Interviewer: The target is an ABM domain-containing protein from Lacticaseibacillus, and the binder is a nanobody of 119 residues. Which surface does the nanobody cover? Both sequences are numbered straight along the chain, so nanobody numbers here follow no antibody scheme.
Target: MTNRIQTVFGTQAVLRTLLHNQDQQFLLAPSNHGADYALLDLSGTGKYAMPVSYRPIILTGQVALNEYIHFMHFGLTSDDVAVFEANMAKLIDQRDQYPGVGMMCLMREEGPEVNYMLMTSWLRGSNYFALKTTPAFKPLQAFTNRAASANGYFETGYKVVDPATLN
Starting nanobody: QVQLVESGGGLVQPGGSLRLSCAASGFTVRDNDMYWVRQAPGKGPEWLSHMRRYSGGTKYTDSVKGRFTISRDNAKNTLYLQMNSLKPDDTAVYYCVALLTFPFKRFYWGQGTQVTVSS

Predicted structure:
């Protein structure tokens, strides 16, 4: 299991130049027009000048090409941590019951802020939206209802790019 | 929509100078940590210089210290890299990079500008 996950954001053209390990690097096309592309590196050994780095807390499953990936970003306080992690553990523990699920990874952003990211991957985007209607997700609504303007919650959706389609 | 557009690259002889520009839109340069990074052919990316948000404090990697100068023009929302005493080893694509913290923390890379130092 990797000890570090890294992300880099930018244009498709720039991020393509950073691809060198197709088994553990994933180029992510944004679902929303005008949003940034992302490069996701699960290797723990990436040499990026300027990555955002995360420490995985819980990691299960695998990402595959042509899957939908959703990043849920949580800006928390230290008072939130125990309840948040407990509810996330319960959600992720039920991974095998979610139709179309791939990876579920709760990770902590490196640095002084209490920032978390939940990364999930799915065969289809509709599988992700179905997760949000489950009873297991309900306790997390206290966190997903927080304002982006207060740095409380923000989410982005992506599709994994098949390198063969880039020519 | 965030955008970073580098310009000012080109072919220059050893010992020459170039000034790179990075025009930013979708965010305020003064309010974000800004960086110059380069990638030489066949090598991984190399951090060169940093300008701290607000204060404008600067840092440089050893290989460019004394030769390169990072600066900004907040009225034009533009970052600069003045490159003097250029060497063939400085040949690379040069990228402007912003540390954006809203709505989540990410490093956003520009599209790059080619610098070639050759006799």
């Amino acid at each position: 299991m990797t000890n570090r996950i890294q992300t880099v954001f930018g244009t498709q053209a720039v991020l393509r130049t950073l691809l060198h390990n197709q088994d553990q690097q994933f180029l992510l096309a944004p679902s929303n027009h005008g949003a940034d592309y992302a490069l996701l590196d699960l290797s723990g050994t990436g040499k990026y000048a300027m990555p955002v780095s995360y420490r995985p807390i819980i990691l299960t499953g695998q990402v595959a090409l042509n899957e939908y990936i959703h990043f849920m970003h949580f800006g928390l306080t230290s008072d939130d941590v125990a309840v948040f992690e407990a509810n996330m553990a319960k959600l992720i523990d039920q991974r095998d019951q979610y139709p179309g699920v791939g990876m579920m990874c709760l990770m902590r952003e490196e640095g002084p802020e209490v920032n978390y990211m939940l990364m999930t991957s799915w065969l289809r985007g509709s599988n992700y939206f179905a997760l949000k209607t489950t009873p297991a997700f309900k306790p997390l609504q206290a966190f997903t209802n927080r304002a982006a303007s207060a740095n409380g919650y923000f989410e982005t959706g992506y599709k994994v790019v098949d390198p063969a389609t880039l020519n | 929509q965030v955008q970073l557009v580098e310009s000012g690259g080109g072919l220059v002889q050893p010992g020459g100078s170039l000034r790179l520009s990075c025009a930013a839109s979708g965010f305020t340069v003064r309010d974000n940590d800004m960086y110059w990074v380069r990638q030489a052919p066949g090598k991984g990316p190399e951090w060169l210089s940093h300008m701290r948000r607000y204060s404008g404090g600067t840092k440089y990697t050893d290989s460019v210290k004394g030769r390169f100068t990072i600066s900004r023009d907040n009225a034009k929302n533009t970052l600069y890299l003045q490159m003097n005493s250029l060497k063939p080893d400085d040949t690379a694509v040069y990228y402007c990079v912003a540390l954006l913290t809203f709505p989540f923390k990410r490093f956003y890379w520009g599209q790059g500008t080619q610098v070639t130092v050759s006799s």

Designer: It covers a largely greasy patch. Target residues F9, V52, H73 and F154 lie on strands, M50 and P51 sit in a loop beside them, and V14 comes from a helix. Acidic D36 and E109 add negative charge. The nanobody's third loop, CDR3, does most of the work: F104 reaches F9, H73, F154 and T156, F107 covers M50, P51 and V52, and R106 pairs its charge with D36. Framework residues Y95 and W109 rest on V14. All of this is computed, not measured: a model predicts the complexes and scores their interfaces, and every gain or loss in binding we discuss comes from those scores.

Interviewer: Start with F102K, in CDR3. What does the phenylalanine do beforehand?

Designer: Very little. F102 has no lasting contact with the target; A148 and S149 are merely its nearest neighbors. The mutant performs on a par with the incumbent in silico, so the starting design stays the incumbent. K102 finds no steady partner either, which probably explains why trading a greasy ring for a positive charge changes so little.

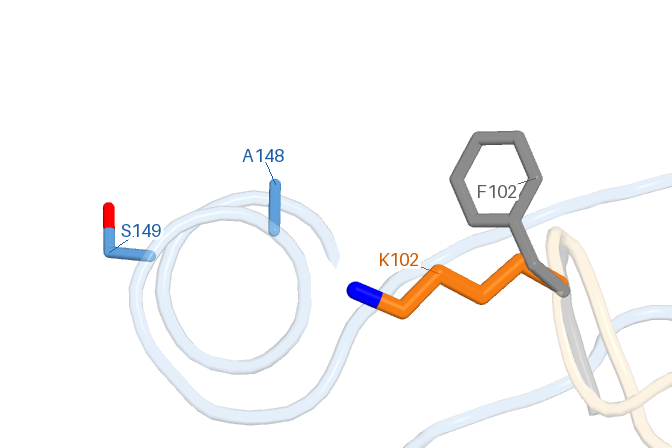
F102K in close-up near target residues A148 and S149, with the old side chain in gray, the new one in orange and the target in blue. Only one of the repeated predictions is pictured each time, with dashes for its possible hydrogen bonds; the text goes by what most predictions agree on, which may be fewer bonds.

Interviewer: Next, F104L, also in CDR3.

Designer: F104 sits against target residues F9, H73, F154 and T156. In silico, the mutant underperforms the incumbent by a wide margin, and the starting design is kept. The model no longer settles on a trustworthy placement, so L104 has no contacts worth reading. Leucine is greasy but smaller and has no aromatic ring, and that loss is the likely reason.

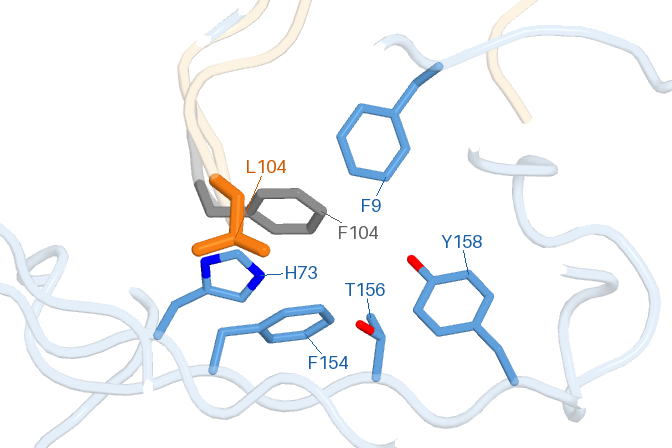
F104L laid onto the incumbent's pose, with target residues F9, H73, F154, T156 and Y158.

Interviewer: Then four mutations together: Y35W in CDR1, with F102L, R106S and F107V in CDR3.

Designer: Y35 touches M50, and F102 touches nothing steadily. R106 lies on F9 and pairs with D36, while F107 covers M50, P51 and V52 and shares a backbone hydrogen bond with F9. This mutant falls far short of the incumbent in silico, which therefore stands. No reliable pose emerges. Serine cannot replace arginine's charge, which may contribute, but the four changes can't be separated.

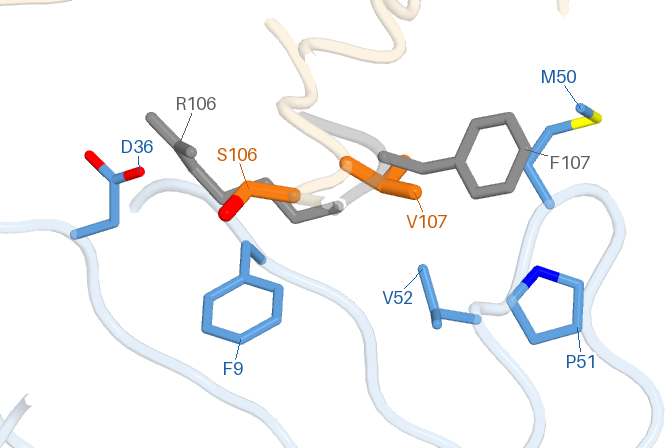
R106S and F107V laid onto the incumbent's pose, with target residues F9, D36, M50, P51 and V52.

Interviewer: R106W changes that arginine alone. What happens?

Designer: The arginine it removes lies against F9 and forms a salt bridge with D36. The incumbent holds its place, because the mutant greatly underperforms it in silico. The predicted placement is too uncertain to assign contacts to W106. Tryptophan is large and uncharged, so it probably fails to do arginine's job, though this swap alone can't say whether charge or shape matters more.

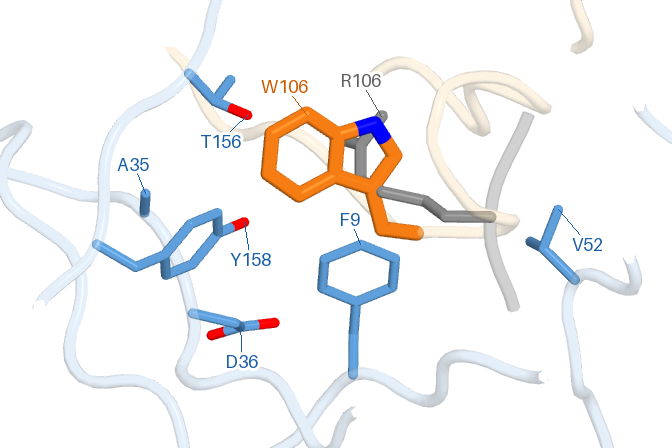
R106W in close-up, with target residues F9, A35, D36, V52, T156 and Y158.

Interviewer: Another group of four: Y35F, P103F, F107I and Y108R.

Designer: Beforehand, Y35 meets M50, P103 meets F154, F107 covers M50, P51 and V52, and Y108 lies along F9, G10 and D36. Again the mutant underperforms heavily in silico, and the incumbent is unchanged. The model can't place the nanobody with confidence. Isoleucine lacks the ring that F107 offers, a possible factor, but no single mutation can be blamed.

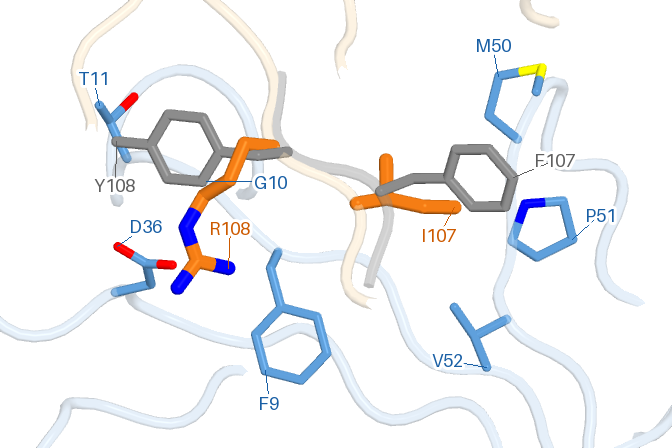
F107I and Y108R laid onto the incumbent's pose, with target residues F9, G10, T11, D36, M50, P51 and V52.

Interviewer: And P103L, F104S, K105R and F107I, all in CDR3?

Designer: P103 touches F154, F104 fills the site around F9, H73, F154 and T156, K105 runs along E109, and F107 covers M50, P51 and V52. Measured against the incumbent, which remains in place, this mutant is much the weaker in silico. Its contacts can't be read. Serine is small and polar where F104 is large and greasy, so F104S is a plausible contributor, though not an isolated one.

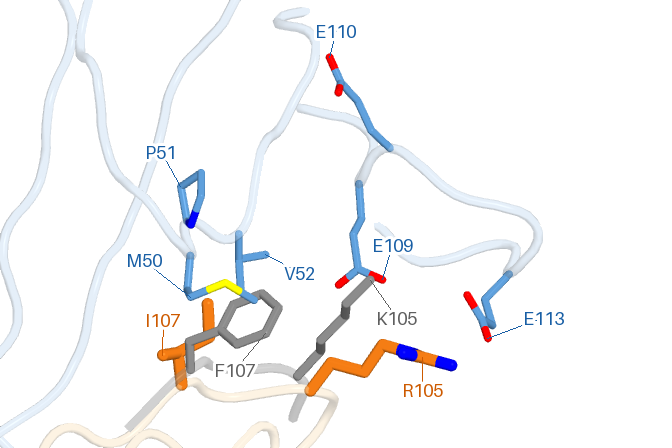
K105R and F107I laid onto the incumbent's pose, with target residues M50, P51, V52, E109, E110 and E113.

Interviewer: Now Y35F, F102E, F104Y and R106A.

Designer: Y35 touches M50, F102 is idle, F104 sits among F9, H73, F154 and T156, and R106 holds F9 and D36. The incumbent outperforms this mutant in silico by a large margin and is retained. No dependable interface is left to inspect. Alanine is small and neutral, so losing arginine's bulk and charge may matter, but the other three mutations cloud the picture.

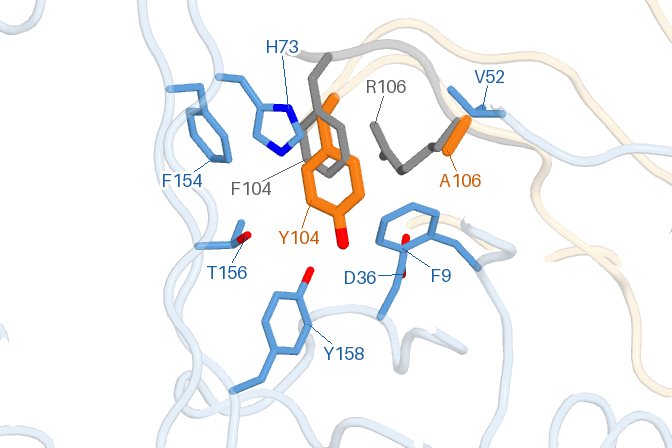
F104Y and R106A laid onto the incumbent's pose, with target residues F9, D36, V52, H73, F154, T156 and Y158.

Interviewer: A related set: Y35L, V97I, F104Y and R106P.

Designer: Y35 and V97 both touch M50. F104 and R106 have the roles we have just described, on the F154 side and against F9 and D36. In silico this one also underperforms severely, leaving the incumbent as it was. The pose is unresolved. Proline carries no charge for D36, a likely handicap, yet F104Y has now appeared twice and never alone, so its own effect stays unknown.

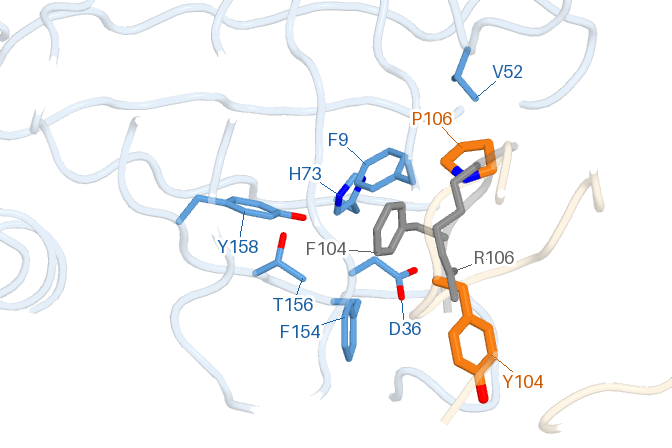
F104Y and R106P laid onto the incumbent's pose, with target residues F9, D36, V52, H73, F154, T156 and Y158.

Interviewer: F107W keeps an aromatic ring at 107. How does it fare?

Designer: F107 lies over M50, P51 and V52, with a backbone hydrogen bond to F9. The swap makes the mutant underperform badly in silico, and the incumbent goes forward untouched. W107 gets no reliable placement. Since aromatic character is kept, the larger size of tryptophan is the likelier problem.

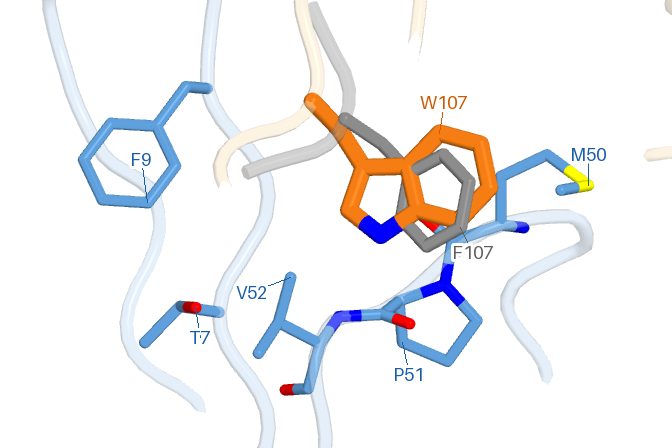
F107W laid onto the incumbent's pose, with target residues T7, F9, M50, P51 and V52.

Interviewer: F102L, R106T, F107M and Y108N come next, together.

Designer: F102 has no steady contact. R106 serves F9 and D36, F107 serves M50, P51 and V52, and Y108 touches F9, G10 and D36. Compared with the incumbent, which is kept, the mutant does far worse in silico. Nothing about its new contacts can be trusted. Two aromatic rings and a charge disappear from the contact surface at once, probably too much to lose, but the shares can't be divided.

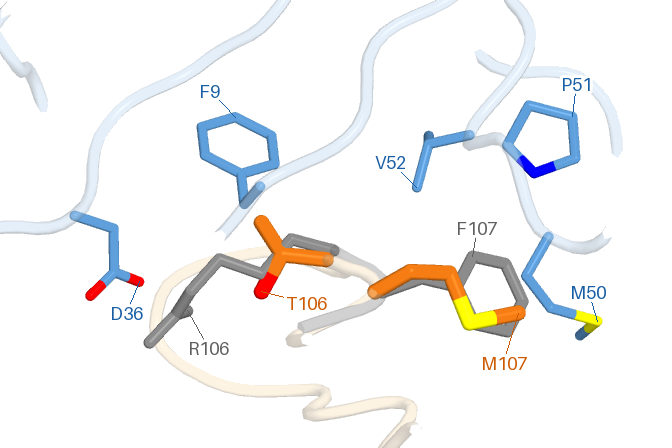
R106T and F107M laid onto the incumbent's pose, with target residues F9, D36, M50, P51 and V52.

Interviewer: And Y35F, R106S, F107V and Y108D?

Designer: The old residues are familiar: Y35 on M50, R106 on F9 and D36, F107 on M50, P51 and V52, and Y108 on F9, G10 and D36. The mutant underperforms in silico, again by a lot, and the incumbent survives. The model offers no firm pose. Y108D brings a negative charge near the target's own negative D36, which may add repulsion, though three other mutations accompany it.

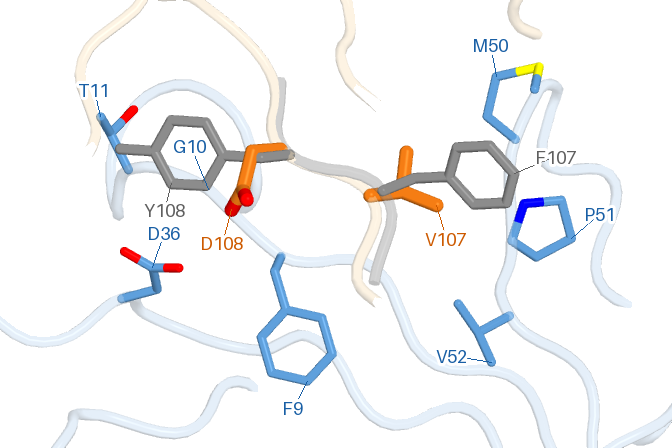
F107V and Y108D laid onto the incumbent's pose, with target residues F9, G10, T11, D36, M50, P51 and V52.

Interviewer: G57D moves to CDR2. What does G57 touch?

Designer: Nothing on the target. Even so, the mutant outperforms the incumbent in silico and takes over as the new one. D57 makes no steady contact either, so the interface doesn't explain the gain, and I leave the cause open.

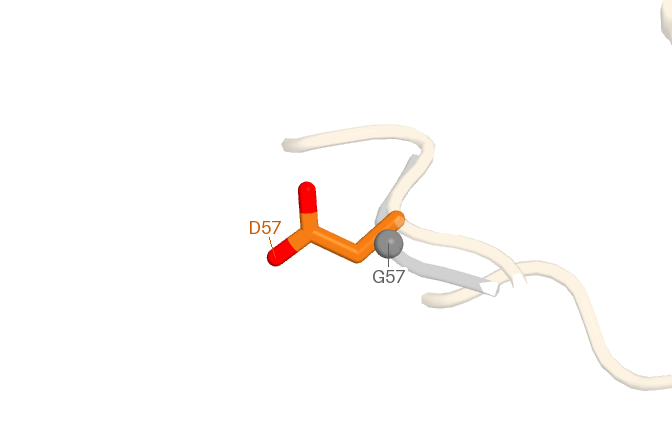
G57D in close-up, with no target residue near enough to be drawn.

Interviewer: On the incumbent carrying G57D, consider R106K. It keeps the positive charge.

Designer: R106 still lies on F9 and pairs with D36 here. The lysine mutant underperforms drastically in silico, so the G57D design remains the incumbent. K106 has no dependable position. As the charge is preserved, charge alone is apparently not enough, and arginine's larger, flatter end group probably matters too.

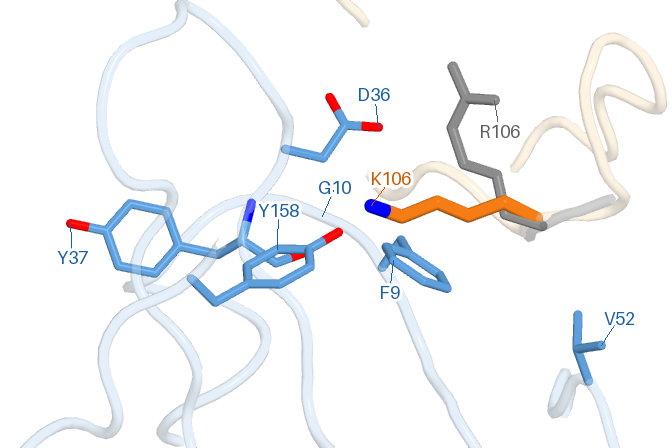
R106K laid onto the incumbent's pose, with target residues F9, G10, D36, Y37, V52 and Y158.

Interviewer: Four more at once: R52E in CDR2, with L100R, T101K and F102K in CDR3.

Designer: R52, L100 and T101 have no steady contact, and F102 only grazes A148 and S149. Together the mutations outperform the incumbent in silico, and the four-fold mutant replaces it. K102 now forms a salt bridge with E113, a sensible match of opposite charges. The whole pose also shifts: Q39 and P45 reach V14 and Y95 gains T11, while Q1, V37 and V97 lose G34, A49 and M50. F102K alone made no difference in the starting design, so the credit belongs to the group.

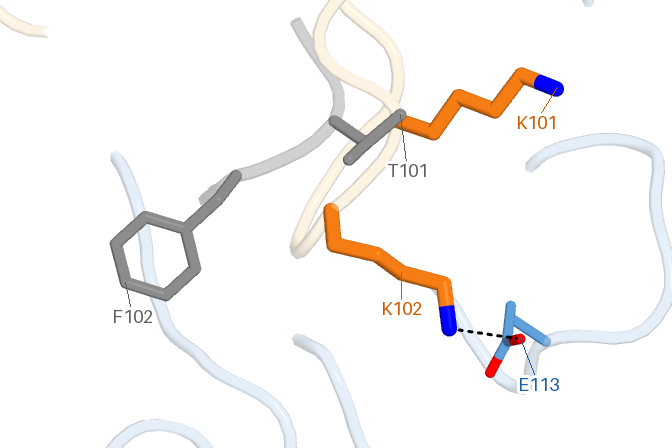
T101K and F102K, with the old binder laid onto the new pose and target residue E113 shown.

Interviewer: N32H, in CDR1, is made on that new incumbent. Does N32 have a partner?

Designer: No, it has no steady target contact. The mutant outperforms the incumbent in silico and becomes the design to beat. H32 doesn't touch the target either, so the contacts leave this improvement unexplained.

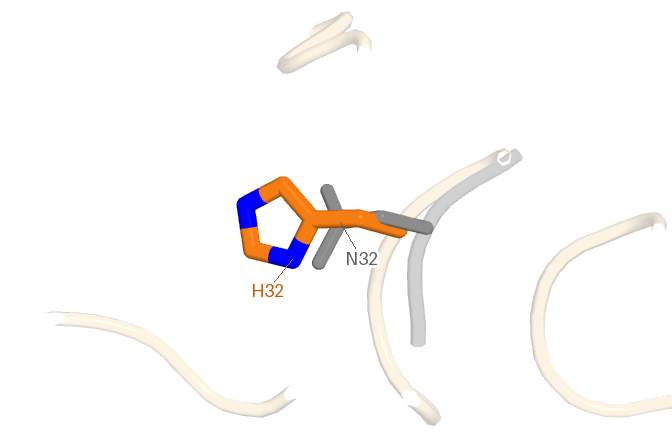
N32H in close-up, with no target residue near enough to be drawn.

Interviewer: Now three tyrosines and a phenylalanine: Y35F, K105Y, R106Y and F107Y.

Designer: In the shifted pose, Y35 touches M50, K105 touches V52, R106 lies on F9, and F107 meets F9, M50 and V52. This mutant underperforms by a wide margin in silico, and the N32H design stays the incumbent. The prediction gives no stable interface. F107Y adds a polar hydroxyl in greasy surroundings, which may hurt, but the four can't be told apart.

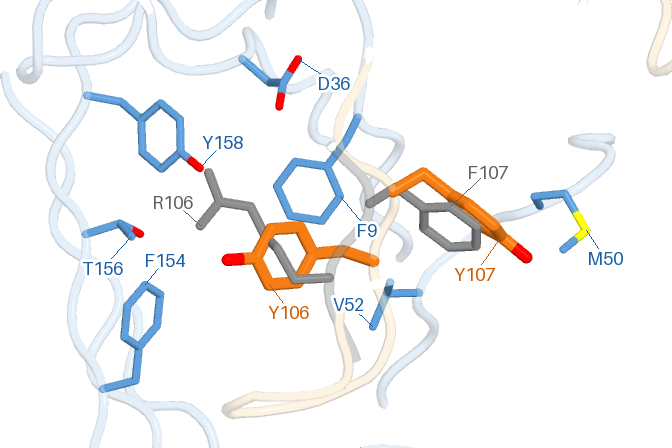
R106Y and F107Y laid onto the incumbent's pose, with target residues F9, D36, M50, V52, F154, T156 and Y158.

Interviewer: So which design finishes best?

Designer: The N32H mutant, which also carries G57D, R52E, L100R, T101K and F102K. It far outperforms the starting design in silico, and its predicted interface is confident. F104 now sits among H73, F74, G75, N115, G152, Y153 and F154. The side chain of W109 hydrogen-bonds to the backbone of F9. Whether it binds in reality is unknown.
Final nanobody: QVQLVESGGGLVQPGGSLRLSCAASGFTVRDHDMYWVRQAPGKGPEWLSHMERYSGDTKYTDSVKGRFTISRDNAKNTLYLQMNSLKPDDTAVYYCVALRKKPFKRFYWGQGTQVTVSS

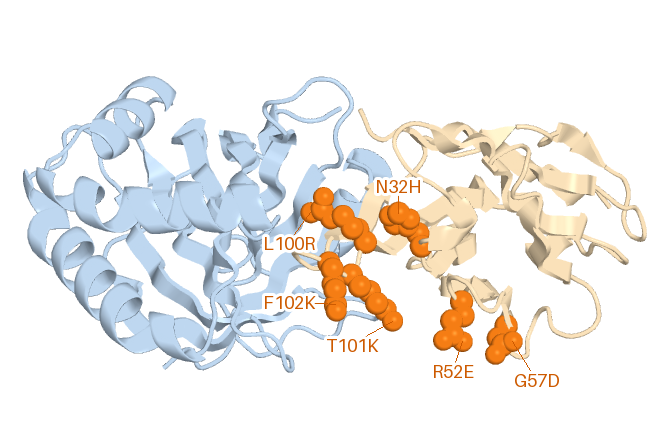
The whole final complex, with the target in pale blue, the binder in pale orange and the side chains that differ from the start as orange spheres.

Interviewer: What does this target want from a binder?

Designer: The predictions favor a greasy, aromatic CDR3 core. At 104, phenylalanine suits the site around H73 and F154: leucine alone fails, while tyrosine and serine fail only in company. At 107, phenylalanine suits M50 and V52. Tryptophan alone fails there, and valine, isoleucine, methionine and tyrosine fail only within groups.

At 106, the predictions favor arginine against F9. Neither tryptophan nor lysine replaces it, so both losing the charge and merely keeping it are best avoided. The final pose no longer lists the D36 salt bridge, so that pairing may not be the whole story.

Near E113, a positive side chain such as K102 looks useful, but only as part of a group. Framework residues Q39, P45, Y95 and W109 support the edge around T11, V14 and L18, and none of them is varied here. Y35, P103, K105 and Y108 change only in failing groups, so their individual needs remain open. G57D and N32H show that residues away from the target can also improve the prediction, for reasons the contacts don't reveal. Overall, the predictions favor leaving F104, R106 and F107 alone and looking for gains around them.